The target is the general stress protein FMN-binding split barrel domain-containing protein from Rhodobacterales.

Target sequence: MSGPCQEDIMKDHANSLNEIFWNRIDDARAVMLEVGGRSLPMAPYADKAEGVIWFITSEGTDAHEAATSAGRIRLIVGDSGAKLYGDVEGSLTVADNPDKLNELWSPMAAAWFEDGREDEDVRLLAFRPTSGEIWATDGAAGFLYEIAKANMTDETPDAGDHGRVSF

Starting minibinder: MTKEERPRNPERELLIIVYEQQLKDTITILAARDEVGATPEEVAQFEAKKASLQAKIAALRAQ

Structure prediction before any mutation:
Amino acid sequence: MSGPCQEDIMKDHANSLNEIFWNRIDDARAVMLEVGGRSLPMAPYADKAEGVIWFITSEGTDAHEAATSAGRIRLIVGDSGAKLYGDVEGSLTVADNPDKLNELWSPMAAAWFEDGREDEDVRLLAFRPTSGEIWATDGAAGFLYEIAKANMTDETPDAGDHGRVSF
Amino acid sequence: MTKEERPRNPERELLIIVYEQQLKDTITILAARDEVGATPEEVAQFEAKKASLQAKIAALRAQ
């Protein structure tokens, strides 16, 4: 009794797409967080080891408010340069992690806020994905067309390496 | 960017990045319309999307 069954094949494919997601998401320049009928553009900072995507925001922004509600949200990535498209469910929370915030924020502070005056308003958010639909591709025009066509018709795209993953 | 144009709203800058990515992809599809087999109706929809994205980007940059 050897050889993969259908369930084993689907598990292997989902595991492969999970790895592809974590390997590529950090190359995306921006993602959209879907909260309460609003789409919030955010720059992702992937932390594969912790299973978290970090975001930096300011106190009082819509992203910060969404994270304080600790609700379930969707993360939408559509980045042909990162060769990744996804519609991912998860939780968004405000993280109490000063070391991580300092690690991620310091390069931006040196570039944007020399005196550090706005550091007090900075908040670290943690998005923890739970499941989602992932499309991986080489970015060819045919793939882009199928993604765009499906989005216009509100249908699931049938293109590239695609599957449902659990995180 | 000049100092007077330094971004004070990173959400706006990220939204421009998102729209520019979508615009680039739309232009790529339109350039390959025959290769990908886009119908005339789909081409019209992509042309409308291109124009809408161009307008959105211009509006954001004018702020």

None of these binders has been made or assayed, so every structure and outcome is computed.

## Variant 1: T28F and E42A

Binder T28, in helix 1, rests against target A141 and L144, while binder E42, in helix 2, lies against target Y145 and hydrogen-bonds to it. With T28F and E42A, the variant ranks far lower than the starting design, which remains the incumbent.

No reliable pose emerges. Phenylalanine may be too bulky for its site, and alanine cannot keep the hydrogen bond, but either swap could be responsible.

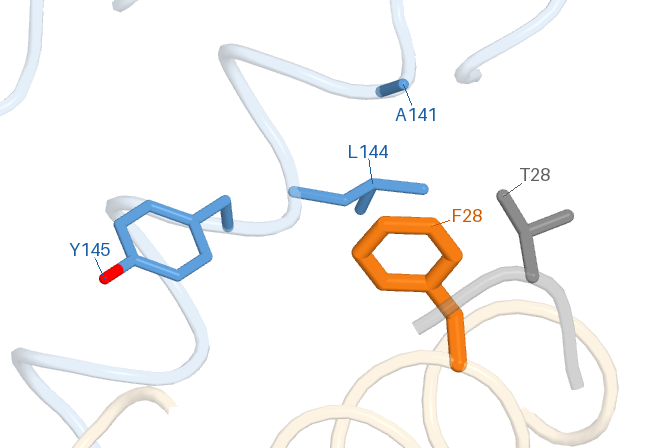
T28F beside target A141, L144 and Y145, with the old side chain gray, the new one orange and target residues blue. Each close-up shows one of several predicted models, with close polar atoms joined by dashes; a bond that most other predictions lack is treated as absent in the text.

## Variant 2: P7D and P10R

P7D and P10R replace two prolines early in helix 1, neither in steady contact with the target. The pair is predicted to improve binding, and this variant becomes the incumbent.

Both new side chains hydrogen-bond to target S58, with the aspartate also touching target T61 and the arginine target W112. Binder K3 now reaches target D121 and the E59 backbone, and binder R6 bonds to the backbone of target W112. Proline lacks the amide hydrogen that helices use, so its removal may also steady this segment.

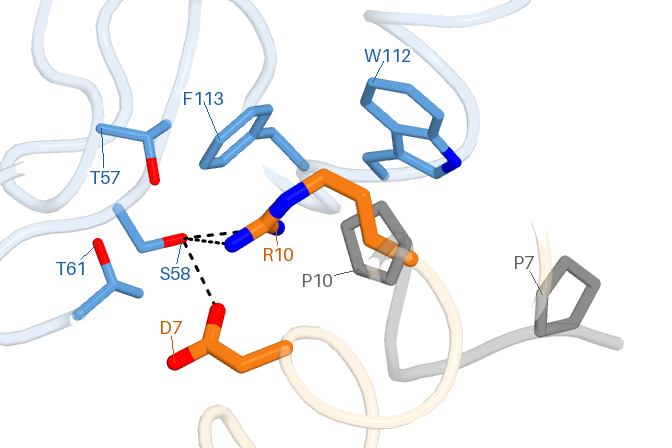
P10R and P7D near target S58, T61 and W112.

## Variant 3: L15W

Binder L15 touches P41 on a target strand, and L15W enlarges it. Predicted affinity is higher, so the swap is carried forward.

The tryptophan spans target M32, S39 and P41, and its broad ring probably buries strand surface that leucine leaves open. Elsewhere, binder K3 gains a hydrogen bond to target S58 and binder R6 a salt bridge to target E114, while binder E11 leaves target P41.

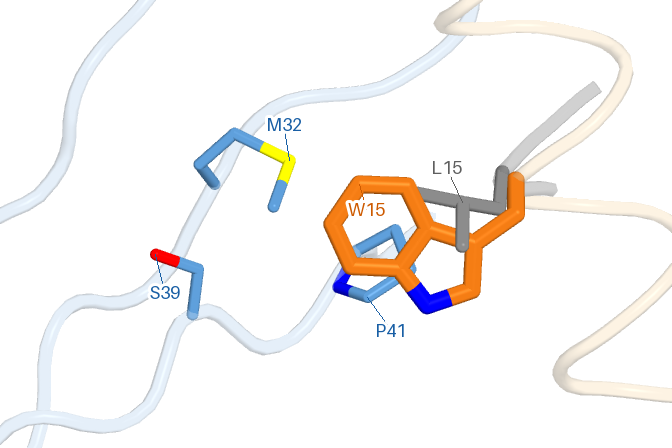
L15W with target M32, S39 and P41.

## Variant 4: K3F and R10N

Binder K3 hydrogen-bonds to target S58 and the E59 backbone and lies against D121. Binder R10 at this stage bonds to target T57 and leans on W112. Together, K3F and R10N are expected to hurt, and neither is kept.

Phenylalanine touches target S58 and E59 without hydrogen bonds, asparagine bonds to target R117, and binder R6 loses its salt bridge. Removing positive charge beside an acidic patch is a plausible cost.

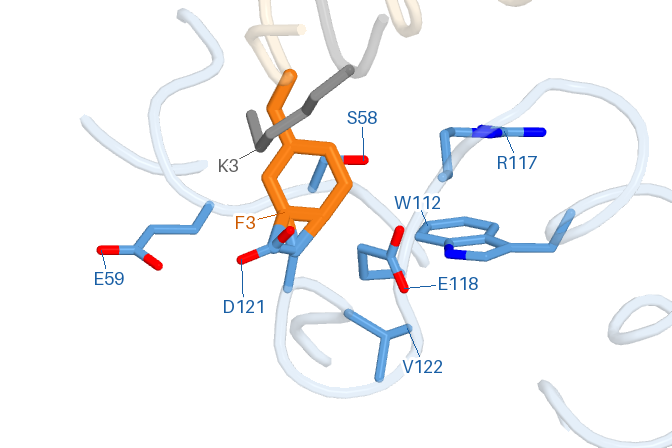
K3F among target S58, E59 and D121.

## Variant 5: R10P and Q45Y

R10P restores proline where arginine meets target T57 and W112, and Q45Y replaces a helix 2 glutamine that touches target M152. The variant ranks lower than the incumbent.

Tyrosine still meets target M152, but the binder shifts, its proline lies against target R117, and its K3 loses hold of target S58 and E59. That pattern points toward the proline, although the swaps are not separated.

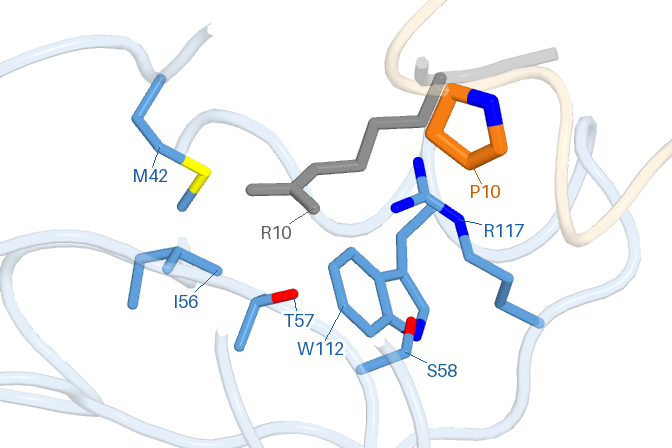
R10P near target T57, W112 and R117.

## Variant 6: Q21M and E42L

Q21M replaces a glutamine hydrogen-bonded to target D79, and E42L a glutamate hydrogen-bonded to target Y145. The combination is predicted to boost binding, and both swaps join the incumbent.

Leucine lies against target Y145 and K149, whereas methionine only grazes target R29, A30, G78 and D79. Binder R10 also picks up target M108. Nonpolar contact with the tyrosine ring and the lysine's carbon chain may outweigh the lost hydrogen bonds, but neither swap can take sole credit.

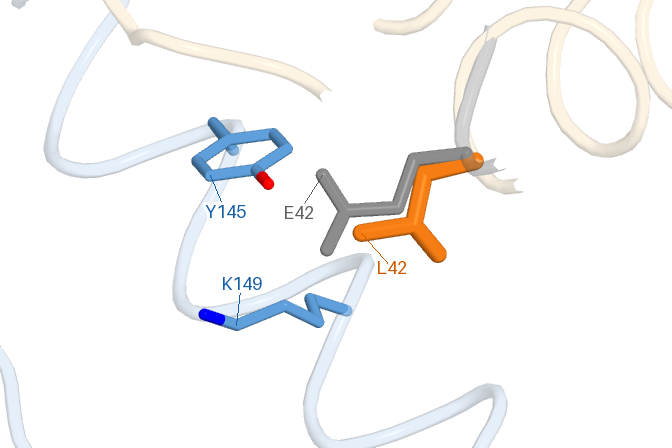
E42L beside target Y145 and K149.

## Variant 7: D7P

Binder D7 now hydrogen-bonds to target S58 and W112 and touches T61. Reverting it alone, with D7P, is predicted to impair binding, so the aspartate stays.

Proline makes no lasting contact, and binder K3 again lets go of target S58 and E59. Position 7 therefore matters in its own right, probably through both its hydrogen bonds and its effect on the start of the helix.

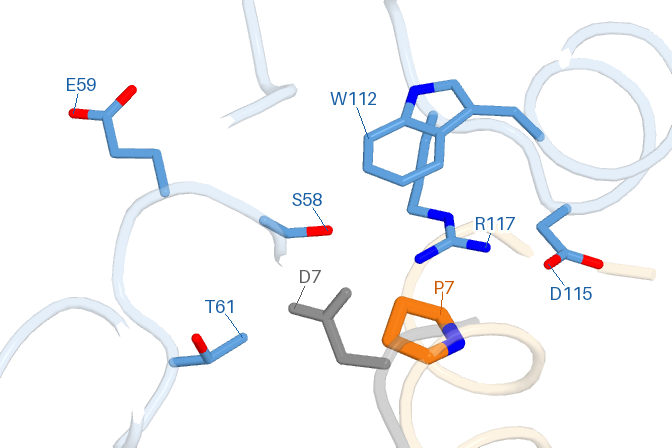
D7P near target S58, T61 and W112.

## Variant 8: V18Y and A38S

V18Y enlarges a valine resting on target M32, and A38S adds a hydroxyl to a loop alanine against target Y145. Predicted affinity is lower, and the incumbent stands.

Both positions keep their partners. Farther off, binder R6 and E13 gain packing, but binder D7 loses its bond to target W112 and binder R10 leaves target M108. Polar groups may suit these sites poorly, though the contacts give no clear explanation.

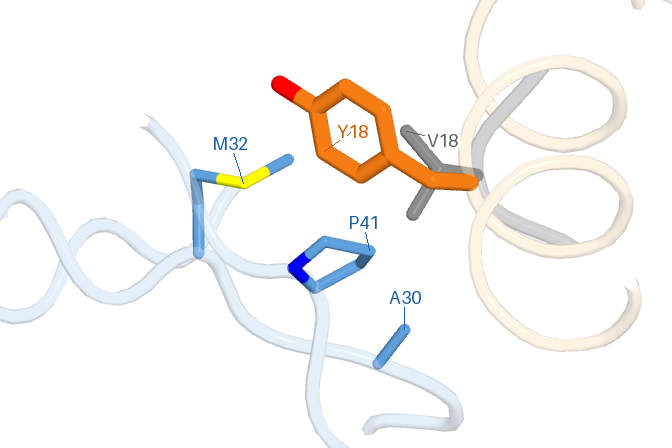
V18Y with target A30, M32 and P41.

## Variant 9: R6L and R10P

Binder R6 bonds to the backbone of target W112 and pairs with E114, while binder R10 lies against target M108 and W112. Swapping in R6L and R10P is predicted to diminish binding greatly.

In the displaced pose, leucine finds no steady partner, proline merely brushes target T61 and R117, and binder K3 loses its hydrogen bonds. Without these arginines, the start of helix 1 seems to lose its anchorage.

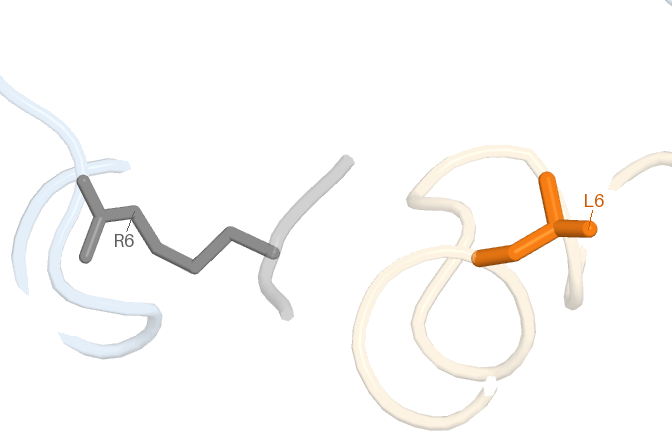
R6L, with the old binder laid onto the new pose and no target residue near enough to draw.

## Variant 10: F46I

F46I trims a helix 2 phenylalanine that covers target Y145, A148 and M152. The variant ranks about level with the incumbent, which is retained.

Isoleucine keeps target Y145 and M152 but not A148. Meanwhile, binder V36 reaches target G142, binder L42 reaches target M152, and the backbone of binder T39 bonds to target Y145. These adjustments may make up for the missing ring.

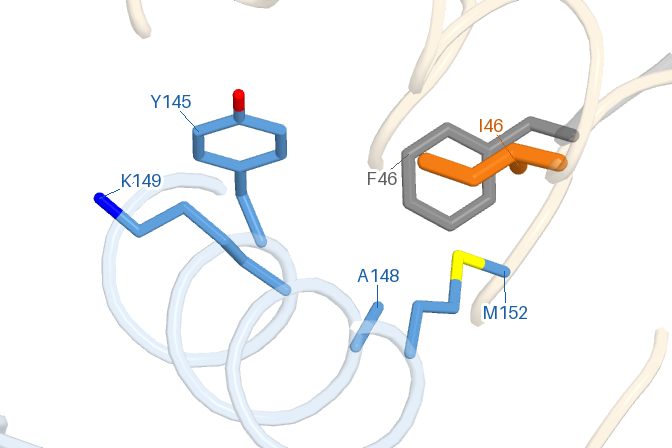
F46I beside target Y145, A148 and M152.

## Variant 11: R10P and L42E

R10P and L42E restore two starting residues, replacing the arginine on target M108 and W112 and the leucine on target Y145 and K149. Predicted affinity is much lower.

Glutamate recovers its hydrogen bond to target Y145 but does not touch K149. Proline has no stable contact, the pose moves, and binder K3 detaches from target S58 and E59. Both reversions may contribute, in unknown shares.

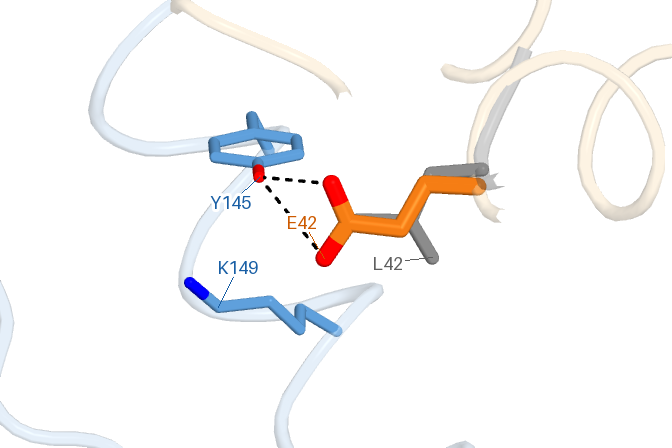
L42E with target Y145 and K149.

## Variant 12: K3E and R10Q

K3E reverses the charge that sits by target S58, E59 and D121, and R10Q neutralizes the arginine on target M108 and W112. This variant ranks lower.

Glutamate ends up close to target D121, where the like charges probably repel. Glutamine keeps only target W112. Binder R6 also loses its salt bridge, and binder D7 its bond to target W112, suggesting that these neighboring interactions depend on one another.

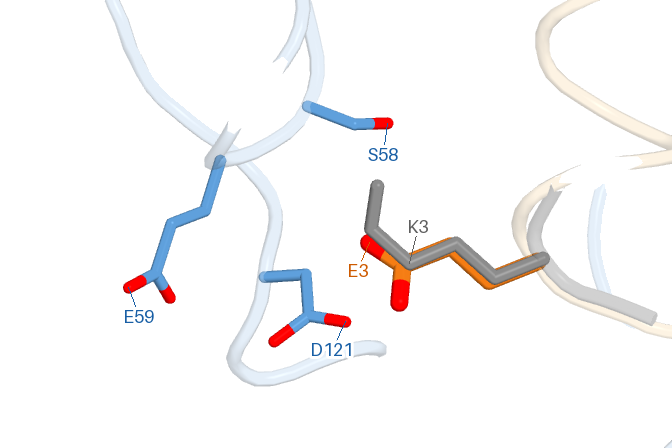
K3E near target S58, E59 and D121.

## Variant 13: V18I and I29V

V18I adds a carbon to the valine on target M32, and I29V removes one from the isoleucine on target L144 and Y145. Predicted affinity is essentially unchanged, and the swaps are not adopted.

Both residues keep their partners, with binder I18 also reaching target A30. These sites appear to tolerate small changes among branched nonpolar side chains, although opposing effects could be cancelling.

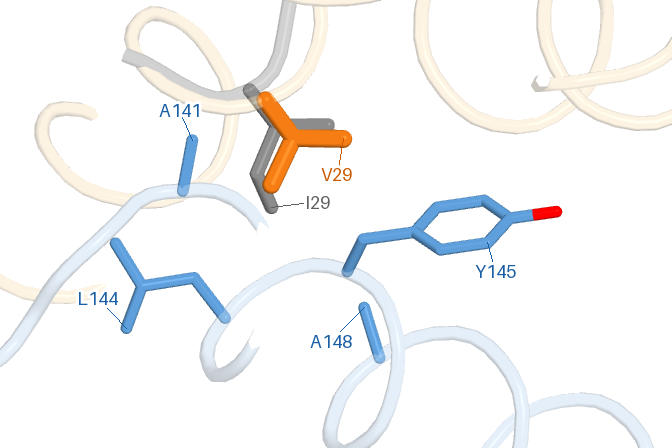
I29V beside target A141, L144, Y145 and A148.

## Variant 14: R6M and I17M

R6M replaces the arginine engaging target W112 and E114, and I17M the isoleucine on target R29. The two methionines together are expected to hurt.

Binder M17 still touches target R29, but binder M6 moves to target D115, G116 and R117. Binder D7 trades its bond to target W112 for a salt bridge with R117, and binder K3 loses its bond to target S58. The likely problem is that methionine offers reach without arginine's charge or hydrogen-bond donors.

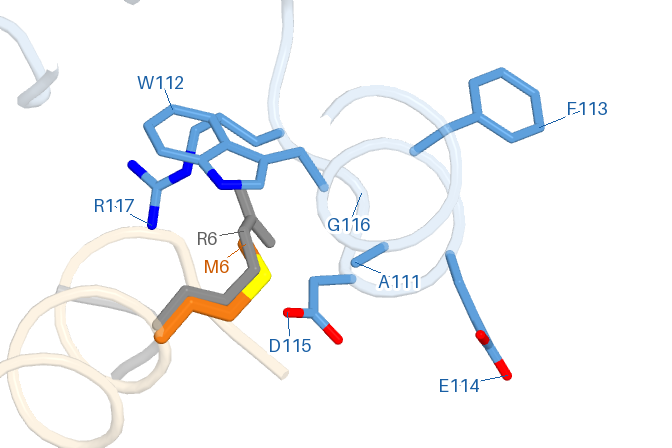
R6M along the target segment from A111 to R117.

## Variant 15: W15E and A38F

W15E puts an acid where tryptophan covers target M32, S39 and P41, and A38F enlarges the alanine on target Y145. The result ranks far below the incumbent.

Glutamate hardly reaches target P41. Phenylalanine keeps target Y145, but binder L42 and Q45 lose target K149 and M152, respectively. Uncovering the largely nonpolar strand patch is probably costly, consistent with variant 3, and the bulkier loop residue may also disturb helix 2.

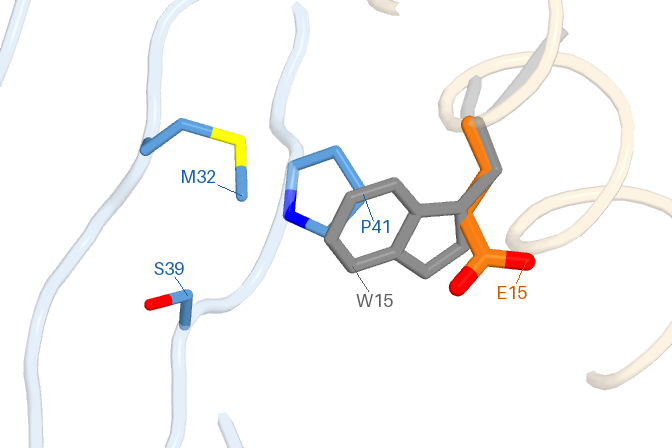
W15E with target M32, S39 and P41.

## Variant 16: R10P and V36L

R10P removes the arginine on target M108 and W112, while V36L lengthens a valine touching target A141 and Y145. The pair is predicted to impair binding severely.

Leucine keeps the valine's partners, but proline only skims target R117. Binder K3 loses target S58 and E59, as in every R10P variant, which makes the proline the likelier cause.

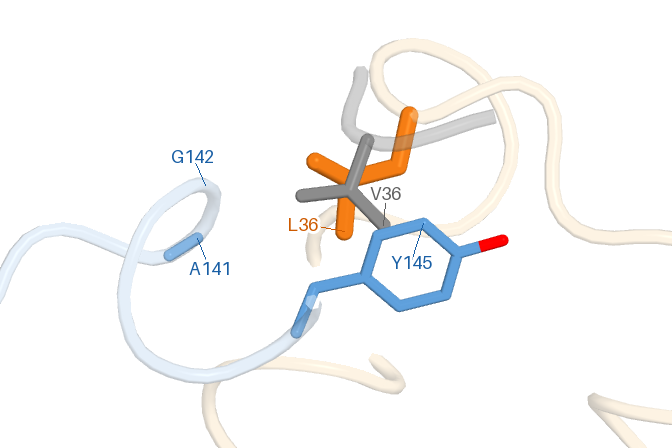
V36L near target A141, G142 and Y145.

## Variant 17: L14F and D25E

Binder L14 sits on target P41, M42 and A43, and binder D25 hydrogen-bonds to target S80 and Y85 while touching L144. With L14F and D25E, predicted affinity is far lower.

The binder cannot be placed with confidence, so the new contacts are unknown. Both swaps enlarge side chains in the middle of the interface, and either might spoil a close fit.

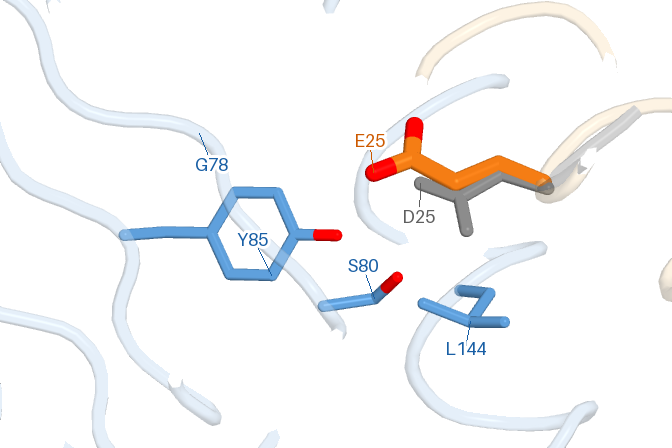
D25E near target S80, Y85 and L144, with the variant laid onto the earlier design's pose.

## Variant 18: K3Y and F46Y

K3Y replaces the lysine at target S58, E59 and D121, and F46Y adds a hydroxyl to the ring on target Y145, A148 and M152. These swaps are predicted to diminish binding.

Binder Y3 retains only target D121, and binder Y46 only target A148. Binder L42 gains packing, but binder R6, D7 and R10 all give up interactions. As with the other swaps at position 3, losing lysine's charged amine is a plausible contributor.

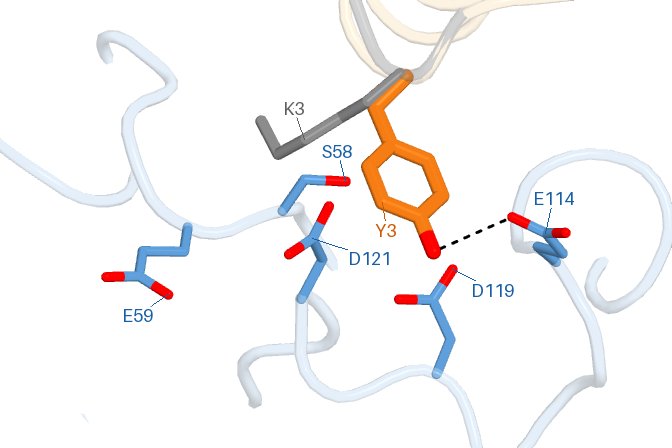
K3Y among target S58, E59 and D121.

## Variant 19: R6P and A32V

R6P replaces the arginine on target W112 and E114, and A32V enlarges an alanine that just reaches target A141. The variant ranks lower, leaving the incumbent in place.

Valine settles against target A141, and proline meets target D115 and R117. Binder D7 and E11 form salt bridges with target R117 and R38, respectively, yet binder K3 loses its hydrogen bonds. The new pairings apparently do not make up for the network around binder R6.

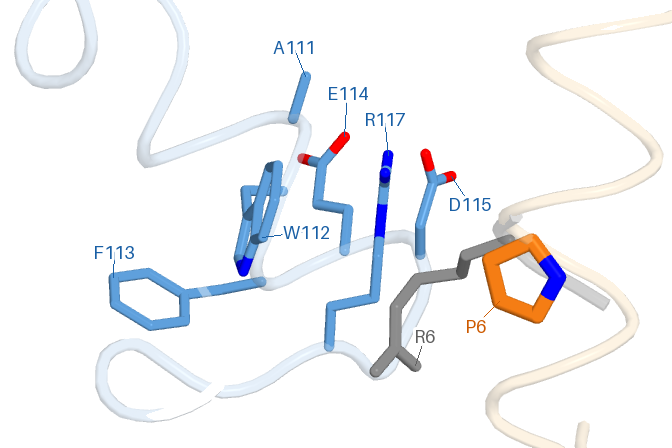
R6P near target W112, E114, D115 and R117.

## What the predictions favor

The best design is variant 6, which carries P7D, P10R, L15W, Q21M and E42L. It ranks far higher than the start, and its interface is predicted with confidence.

Final sequence: MTKEERDRNRERELWIIVYEMQLKDTITILAARDEVGATPELVAQFEAKKASLQAKIAALRAQ

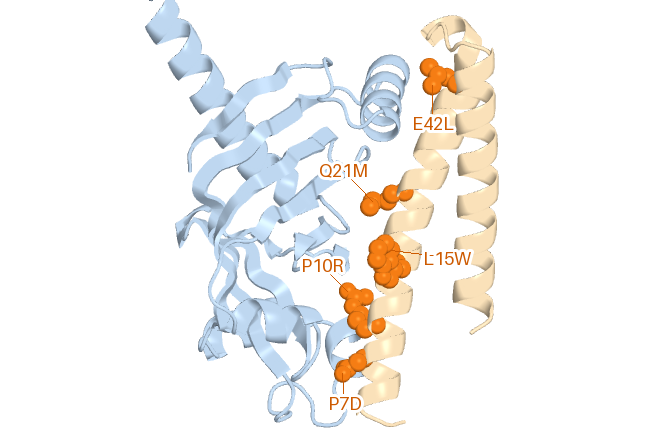
The final complex, with the target pale blue, the binder pale orange and side chains that differ from the start as orange spheres.

Early in helix 1, the predictions favor a charged network: binder K3 at target S58, E59 and D121, binder R6 at target W112 and E114, binder D7 at target S58 and W112, and binder R10 against target M108 and W112. Only position 7 is examined alone, but every variant that removes one of these residues ranks lower.

Over the target's strands, they favor nonpolar cover from binder L14, V18 and W15, with the tryptophan supported by a single swap. Binder D25 adds hydrogen bonds to target S80 and Y85. The target helix from A141 to M152 takes mostly nonpolar contact from binder T28, I29, V36, A38, L42 and F46. Modest aliphatic swaps at binder positions 18, 29 and 46 appear tolerated.

The predictions argue against proline at binder positions 6, 7 and 10, an acidic or aromatic residue at 3, and an acid at 15. Extra bulk at binder positions 14, 25 and 28 also calls for caution, although that evidence comes only from paired swaps with no reliable pose.